Student: What are we starting from?

Tutor: A 68-residue helical minibinder and its target, a Plasmodium RESA N-terminal domain-containing protein. Every structure and binding outcome here is a prediction, with no measurement behind it.

Target: MHFRIKDVNRNSQKNYSSMTSEERLNLRKRIIQDALTFAYNISYSNFSNYQYFSPMYASSTEELKKLEILMKKIKLDNSKKEQMIKLARQNISPYYFPFSNMYSEGELKYFEKCIVPYVKAQEKVEQIHKDLFSAYQNYVIYNNIYELWTEELESLDKSILFDAYRNKVKVQK

Starting binder: MKERVKSELAEAFRRNIDSGSPREVFDAMMDILAEAYDELSPEDNPEVLQTIFRLVFALRKISSEREE

Computed backbone of the complex, before any changes:
């Protein structure tokens, strides 16, 4: 077998139109292999994100559960709870007029100590859930892309082998 | 260089999708990519590969809908 460095680096010296059928199939194989590497890296990155967010989701849901129990125990009627939750979601303080006239000092302390932490815990769980779900969806999508292009690579390899066999028979004749 | 290749891939898809088989559309796009692949920089390859992934995904969806 005759082997030279220039033979290894032929890609830089040929344009596509001058390539043989075998050279074009081998170039297509290289492109598909690069595409597989790219899809795998995206799939792996999203799987790593899924593993990162999964325990954070579990922890944040446990924190929210504790605050849900606390919210049931505070001495604040349900209409005031609902109003304070809306204020907290809008970043509106109940310490200023007109809301300051609607609550006692003790009720205003529930806003800081209970309502705001509860709303923040809800928002944290929601955001982590979105990130976890997005990572899972992208992992599945790019795994499916990887499988599709793996099938194309296998089909291409069969074509390369068939062409090599055909050329071998042709030369022997 | 990358923007020309992305535009050519999209044009090949548009030209062939209505009259060609899904395999013919795929082969046309792969020929465009193969002609330019060695001239693309390593920084440009991921963006071009993402473009062809999107077009192939769209092709598979269209192919599935036509068979139903």
């Amino acid at each position: 077998m005759h082997f030279r460095i220039k033979d290894v680096n032929r890609n830089s010296q040929k344009n596509y139109s001058s390539m043989t059928s075998e050279e074009r199939l081998n170039l297509r194989k290289r492109i598909i292999q690069d595409a597989l590497t790219f899809a795998y890296n995206i799939s792996y990155s999203n799987f790593s994100n899924y593993q990162y967010f999964s325990p954070m989701y579990a922890s944040s849901t446990e924190e929210l559960k504790k605050l849900e129990i606390l919210m049931k125990k505070i001495k604040l009627d349900n209409s005031k709870k609902e109003q304070m939750i809306k204020l907290a979601r809008q970043n509106i303080s109940p310490y200023y007029f007109p809301f300051s006239n609607m609550y006692s000092e003790g009720e205003l302390k529930y806003f800081e100590k209970c309502i705001v932490p509860y709303v923040k815990a809800q928002e944290k769980v929601e955001q982590i859930h979105k990130d976890l779900f997005s990572a899972y969806q992208n992992y599945v999508i790019y795994n499916n892309i990887y499988e599709l292009w793996t099938e194309e690579l296998e089909s291409l390899d069969k074509s390369i082998l068939f062409d090599a066999y055909r050329n071998k028979v042709k030369v022997q004749k | 260089m990358k923007e020309r290749v992305k535009s050519e891939l999209a044009e090949a898809f548009r030209r062939n999708i209505d009259s060609g088989s899904p395999r013919e559309v795929f082969d046309a796009m792969m020929d465009i990519l193969a002609e330019a692949y060695d001239e693309l920089s390593p920084e440009d390859n991921p963006e071009v590969l993402q473009t062809i992934f999107r077009l192939v995904f769209a092709l598979r969806k269209i192919s599935s809908e036509r068979e139903e």

Student: How does the binder sit?

Tutor: Its second and third helices lie against a mostly helical surface. Binder F26, M30, I52 and F53 gather around target W149, while L33 and Y37 meet target I31, and P46, L49 and Q50 meet target F38. Salt bridges join binder D27 and D31 to target R28, D38 to target R30, and R23 to target E152.

Student: Take F26L, M30A, E35Q and Q50P. The original side chains touch the target at W149 and E152 (F26), R28, I31 and W149 (M30), Y16 (E35) and F38 (Q50). Is this mutant predicted to be deleterious to binding?

Tutor: Yes, and no reliable pose emerges. Smaller side chains probably leave W149 less covered, and proline may disturb the third helix, but the effects cannot be separated.

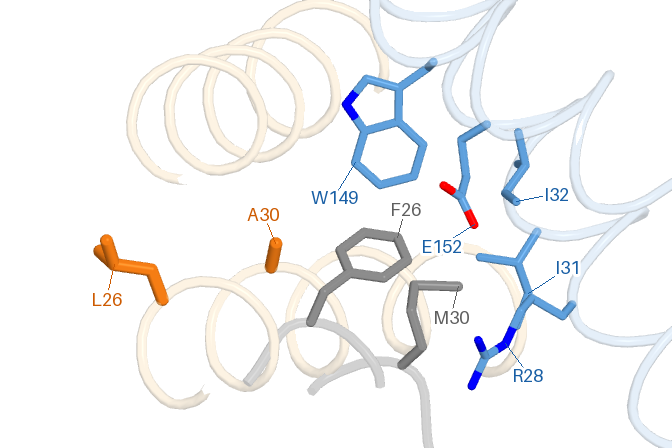
F26L and M30A overlaid on the earlier pose near target I31 and W149, with old side chains gray, new ones orange and target residues blue. In every panel, a dashed line is a polar contact in that particular model; the description keeps to bonds found in a majority of the models.

Student: Next come G20H, in a loop without steady target contact, and P46N, where the third helix rests on target F38. Is the mutant a stronger or weaker predicted binder than the starting design?

Tutor: Much stronger, so it becomes the current lead. N46 still meets F38 and H20 makes no lasting contact, which leaves the gain unexplained.

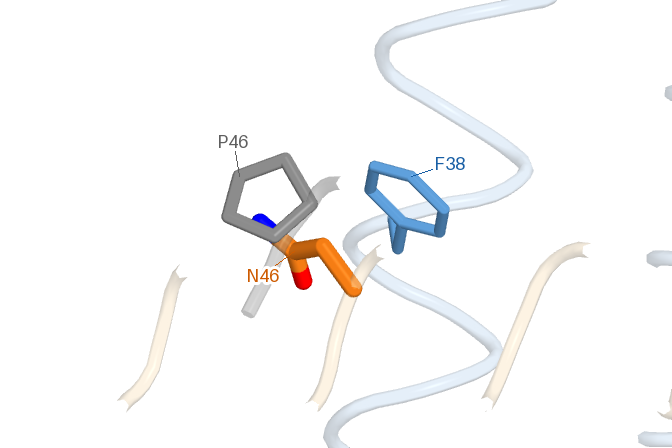
P46N beside target F38.

Student: Binder E24 has no regular partner, and E35 lies against target Y16. Is predicted binding impaired by E24N with E35K?

Tutor: Yes, impaired. K35 keeps Y16 and binder Y37 gains target R30, but binder L33, L49 and I52 lose target I31, F38 and W149, respectively. Looser hydrophobic packing may be the cost.

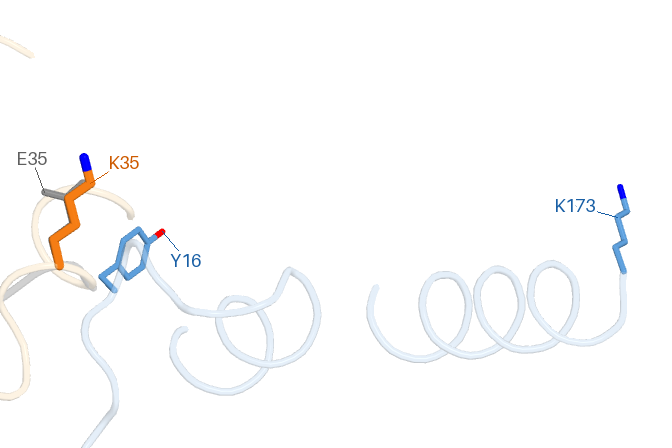
E35K with target Y16 and K173.

Student: M30 nestles among target R28, I31 and W149, while Y37 touches target I31 and hydrogen-bonds to D34. Are M30W and Y37Q predicted to strengthen or weaken binding?

Tutor: To weaken it greatly, with no dependable pose. Tryptophan may crowd the site, and glutamine lacks the ring that covers I31.

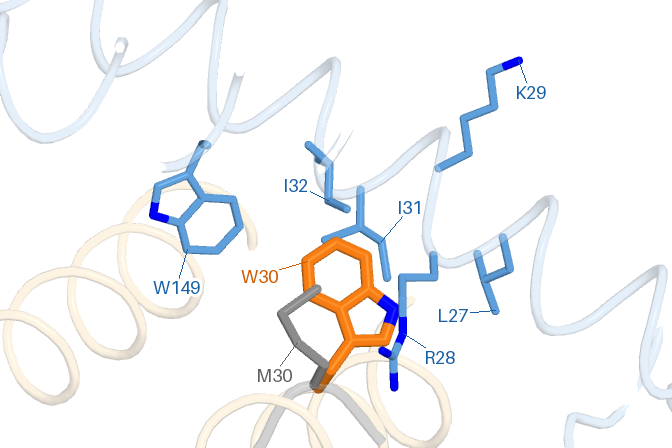
M30W overlaid on the earlier pose near target R28, I31 and W149.

Student: D27 and D38 form salt bridges with target R28 and R30, respectively. Are D27A and D38N deleterious in the model?

Tutor: Yes, severely. A27 only grazes R28, and N38 merely brushes R30 and its neighbors. These arginines appear to favor negative partners, though we cannot tell which bridge matters more.

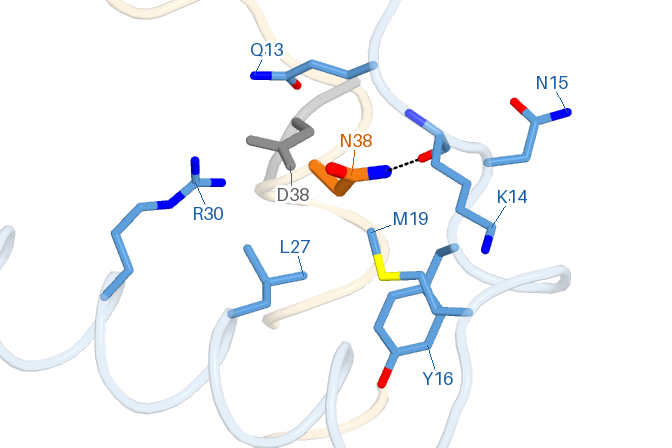
D38N near target Q13, L27 and R30.

Student: D27E and D38S alter those same arginine partners, alongside N16W and I32Q at binder positions without steady contact. Is the mutant predicted to bind more strongly or weakly than the current lead?

Tutor: Far more weakly, without a trustworthy pose. Glutamate keeps its charge but reaches farther, and serine cannot form a salt bridge; either might contribute.

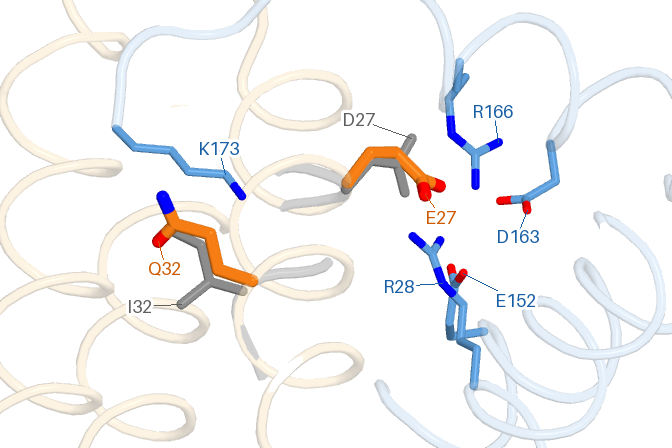
D27E and I32Q overlaid on the earlier pose near target R28 and E152.

Student: On the third helix, Q50 touches target F38 and F57 touches target I141. Do Q50D and F57L impair predicted binding?

Tutor: Not at all; it's enhanced, and both join the current lead. D50 hydrogen-bonds to target Y142, and L57 settles against target I145. Aspartate can accept a bond from the tyrosine hydroxyl and leucine suits an aliphatic neighbor, so either could help.

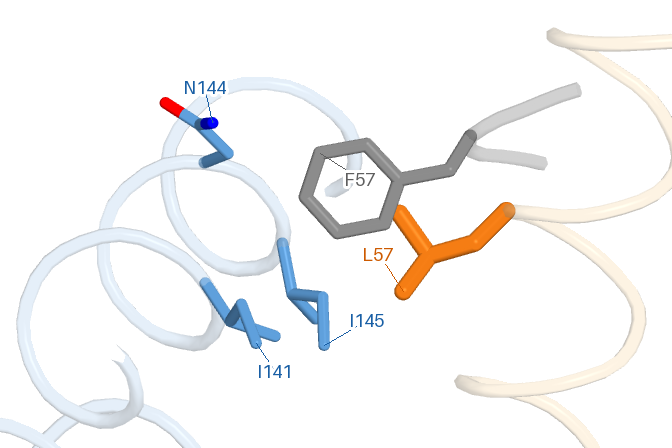
F57L near target I141, N144 and I145.

Student: Consider E8L, L33M, Y37K and F53W. E8 has no steady partner, L33 and Y37 cover target I31, Y37 also bonds to target D34, and F53 spans target A35, F38, A39, Y142, I145 and W149. Should these strengthen or weaken binding?

Tutor: They are predicted to weaken it sharply, and the pose is uncertain. Tryptophan may overfill its space, while lysine gives up the aromatic surface against I31.

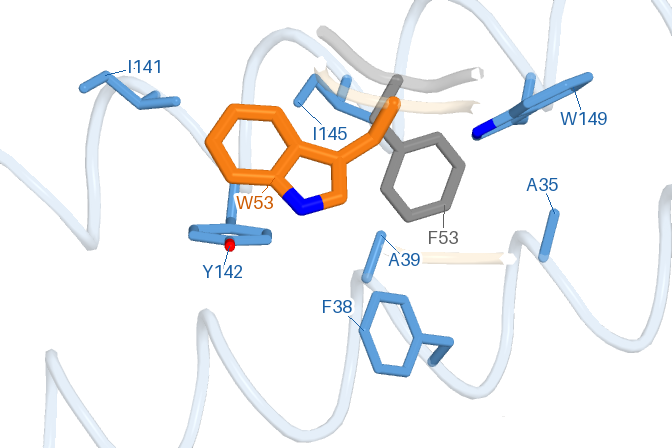
F53W amid target F38, Y142, I145 and W149.

Student: What about I32K, A34G, F53Y and L57A? I32 makes no steady contact, A34 touches target Y16 and L27, F53 fills that broad patch, and L57 meets target I145. Are they deleterious?

Tutor: Yes, predicted binding falls and the pose moves. G34 hardly reaches the target, A57 loses contact, and Y53 retains only I145 while adding target L148. A new salt bridge from binder R60 to target E152 apparently cannot offset the lost packing.

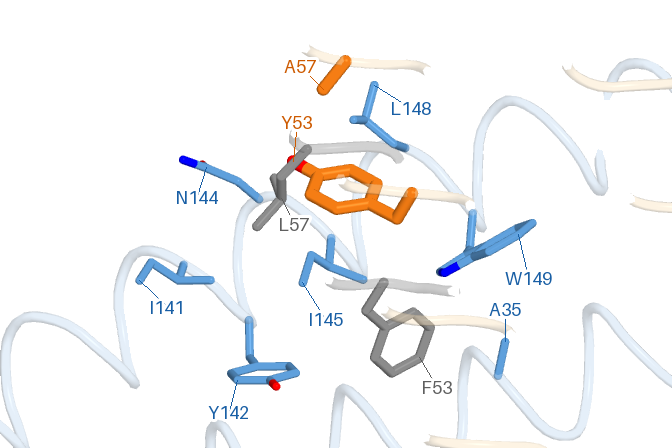
F53Y and L57A near target I145, L148 and W149.

Student: Neither R14 nor E43 of the binder has a steady target partner. Is the R14A, E43A mutant a stronger or weaker predicted binder?

Tutor: Neither, about on par, so the current lead stays. The pose shifts, but the alanines also make no lasting contact, suggesting these charges contribute little.

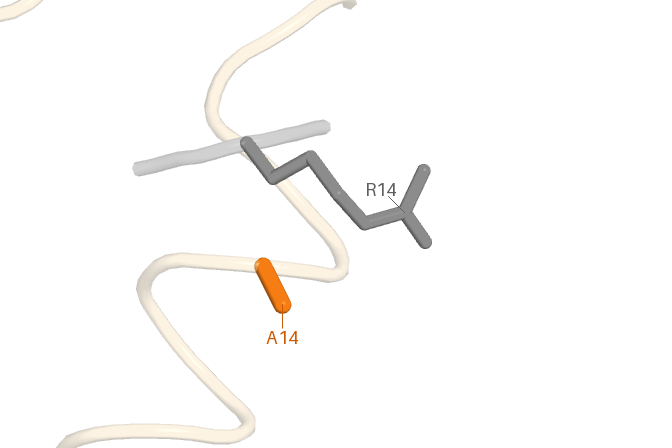
R14A, with no target residue close enough to show.

Student: Binder I32 lacks a steady contact, and V56 just brushes target L148 and W149. Is predicted binding impaired by I32D and V56T?

Tutor: No, it's preserved, though neither is carried forward. Despite a shifted pose, D32 stays uninvolved and T56 brushes the same residues. Threonine's resemblance to valine in shape probably suffices for so light a contact.

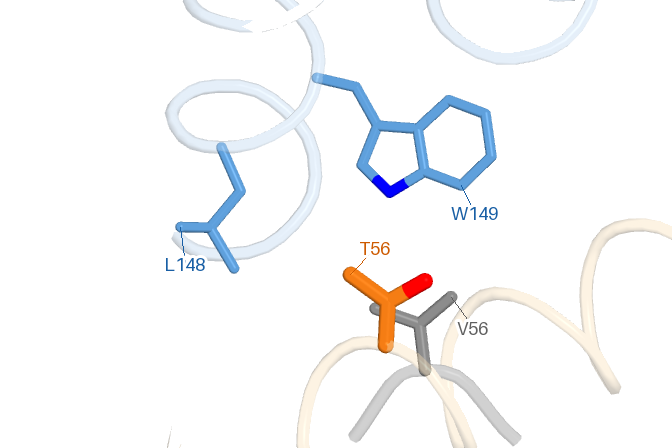
V56T beside target L148 and W149.

Student: D50 hydrogen-bonds to target Y142, and L57 rests on target I145. Are D50G and L57H predicted to strengthen or weaken binding?

Tutor: To weaken it substantially. G50 loses the bond and scarcely touches target F38, while H57 has no steady partner. Together these contacts seem to help secure the third helix.

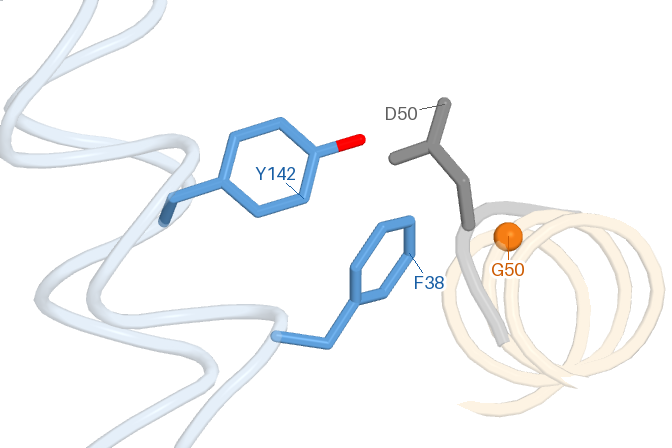
D50G near target F38 and Y142.

Student: M30 now touches target R28 and W149, and F53 still spans the patch from target A35 to W149. Are M30L and F53Y expected to be deleterious?

Tutor: Yes, strongly. L30 keeps both partners, but Y53 again touches only target I145 and L148. The added hydroxyl may fit poorly there, although leucine could also play a part.

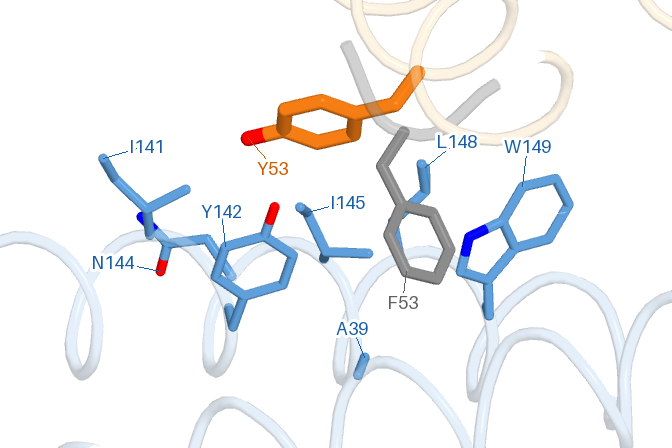
F53Y near target Y142, I145, L148 and W149.

Student: M30A and F53I change those same contacts, together with E35L at target Y16 and R60F at target L148. Is this a stronger or weaker predicted binder than the current lead?

Tutor: Far weaker, with no credible pose. Alanine probably leaves a gap beside W149, but any of these substitutions could be responsible.

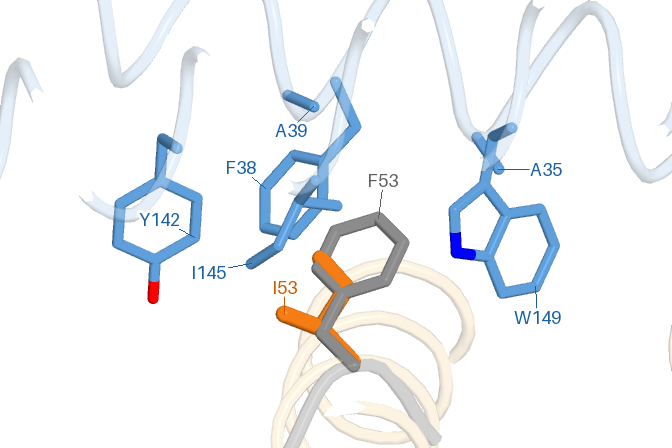
F53I overlaid on the earlier pose near target F38, I145 and W149.

Student: Binder E8 and N16 have no regular partners. D31 hydrogen-bonds to target Y16 and pairs with target R28, and E35 also touches that tyrosine. Do E8S, N16Y, D31Y and E35Q impair modelled binding?

Tutor: Yes, heavily. Y31 and Q35 lie against target Y16, but position 31 loses its hydrogen bond and salt bridge, and the pose shifts. Binder R54 gains a bond to target Y142, yet that seems a poor exchange.

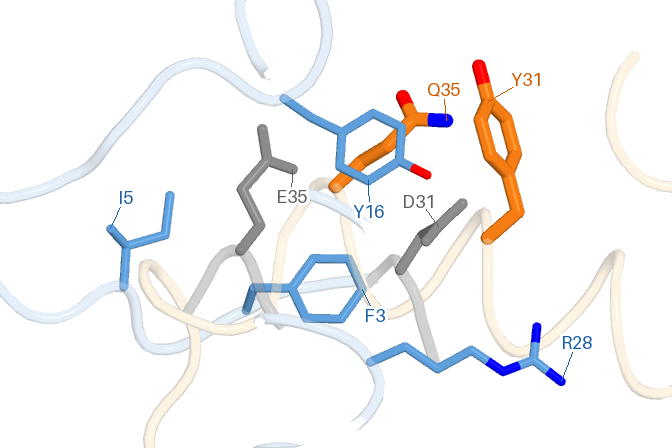
D31Y and E35Q near target Y16 and R28.

Student: Now L33V, E39R, F53G and R54H. L33 touches target I31, F53 covers its broad patch, and E39 and R54 have no steady partners. Are they predicted to strengthen or weaken binding?

Tutor: To strengthen it, and all enter the current lead. V33 keeps I31, R39 grazes target Q13, and G53 makes only faint contact. In a shifted pose, H54 lies against target Y142 and I145, binder D50 adds packing against Y142, and V56 against target L148. Removing the phenyl ring may let the helix reseat, with histidine covering part of the vacated surface, though no substitution is tested alone.

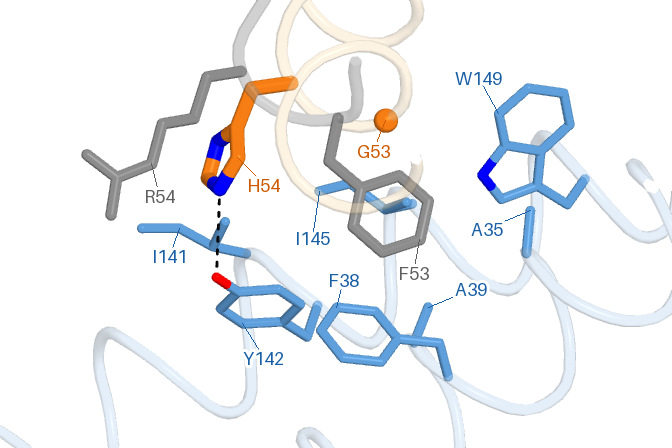
F53G and R54H near target F38, Y142, I145 and W149.

Student: A34 touches target Y16 and L27, while D50 meets target F38 and bonds to Y142. Are A34K and D50I deleterious to predicted binding?

Tutor: Yes. K34 gains a hydrogen bond to Y16 but brings positive charge near target R28, whose salt bridge with binder D31 disappears. I50 keeps F38 and loses Y142. Repulsion and the missing polar contacts probably outweigh the gain.

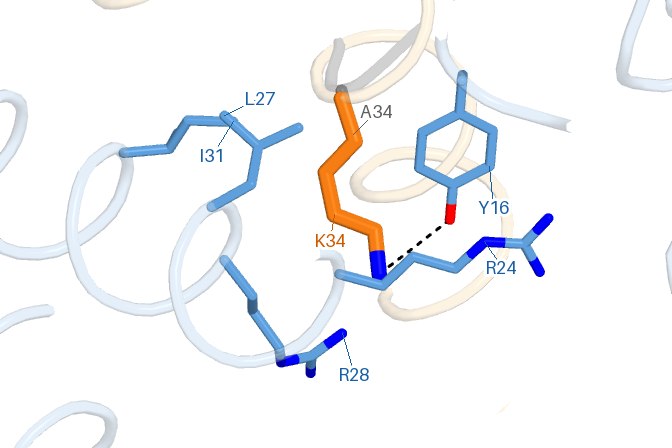
A34K near target Y16, L27 and R28, with the old binder overlaid on the new pose.

Student: Take D31A, L40A, I52R and V56T. D31 bonds to target Y16 and R28, loop residue L40 has no steady partner, I52 touches target W149, and V56 touches both W149 and L148. Stronger or weaker?

Tutor: Predicted to be much weaker, with no reliable pose. Alanine cannot make aspartate's bonds, and arginine puts charge into a hydrophobic contact. V56T was tolerated earlier, but that position now packs more closely.

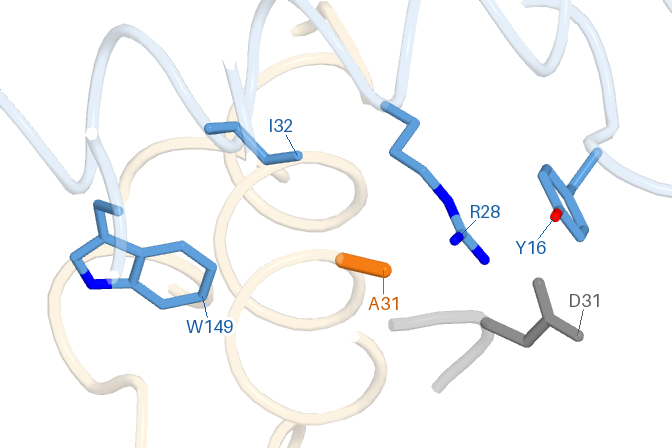
D31A overlaid on the earlier pose near target Y16 and R28.

Student: Which design comes out best overall?

Tutor: The current lead, carrying G20H, L33V, E39R, P46N, Q50D, F53G, R54H and F57L. It has a confidently modelled interface and is predicted to bind far better than the start.

Final binder: MKERVKSELAEAFRRNIDSHSPREVFDAMMDIVAEAYDRLSPEDNNEVLDTIGHLVLALRKISSEREE

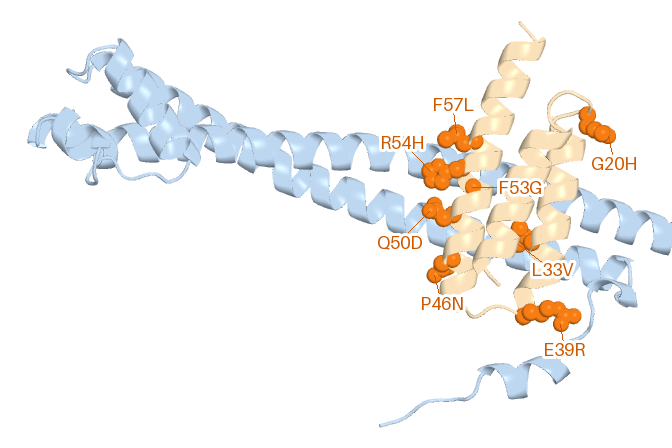
The final complex, with the target pale blue, the binder pale orange and side chains changed from the start as orange spheres.

Student: So what does this target want from a binder?

Tutor: The predictions favor hydrophobic packing bordered by matched charges, though grouped substitutions leave individual roles uncertain. On the second helix, they favor acidic residues at 27 and 31 for target R28 and at 38 for target R30. F26 and M30 cover target W149, a small alanine at 34 fits against target Y16 and L27, and Y37 offers a ring to target I31 and a hydrogen bond to D34.

On the third helix, they favor N46 beside target F38, a hydrogen-bond acceptor at 50 for target Y142, and aliphatic residues at 52, 56 and 57 against target W149, L148 and I145. Position 53 can be phenylalanine or, in the best design, glycine accompanied by H54. The predictions argue against neutralizing the interface aspartates, adding positive charge near target R28, placing tyrosine or tryptophan at 53, and stripping hydrophobic cover from target I31 and W149.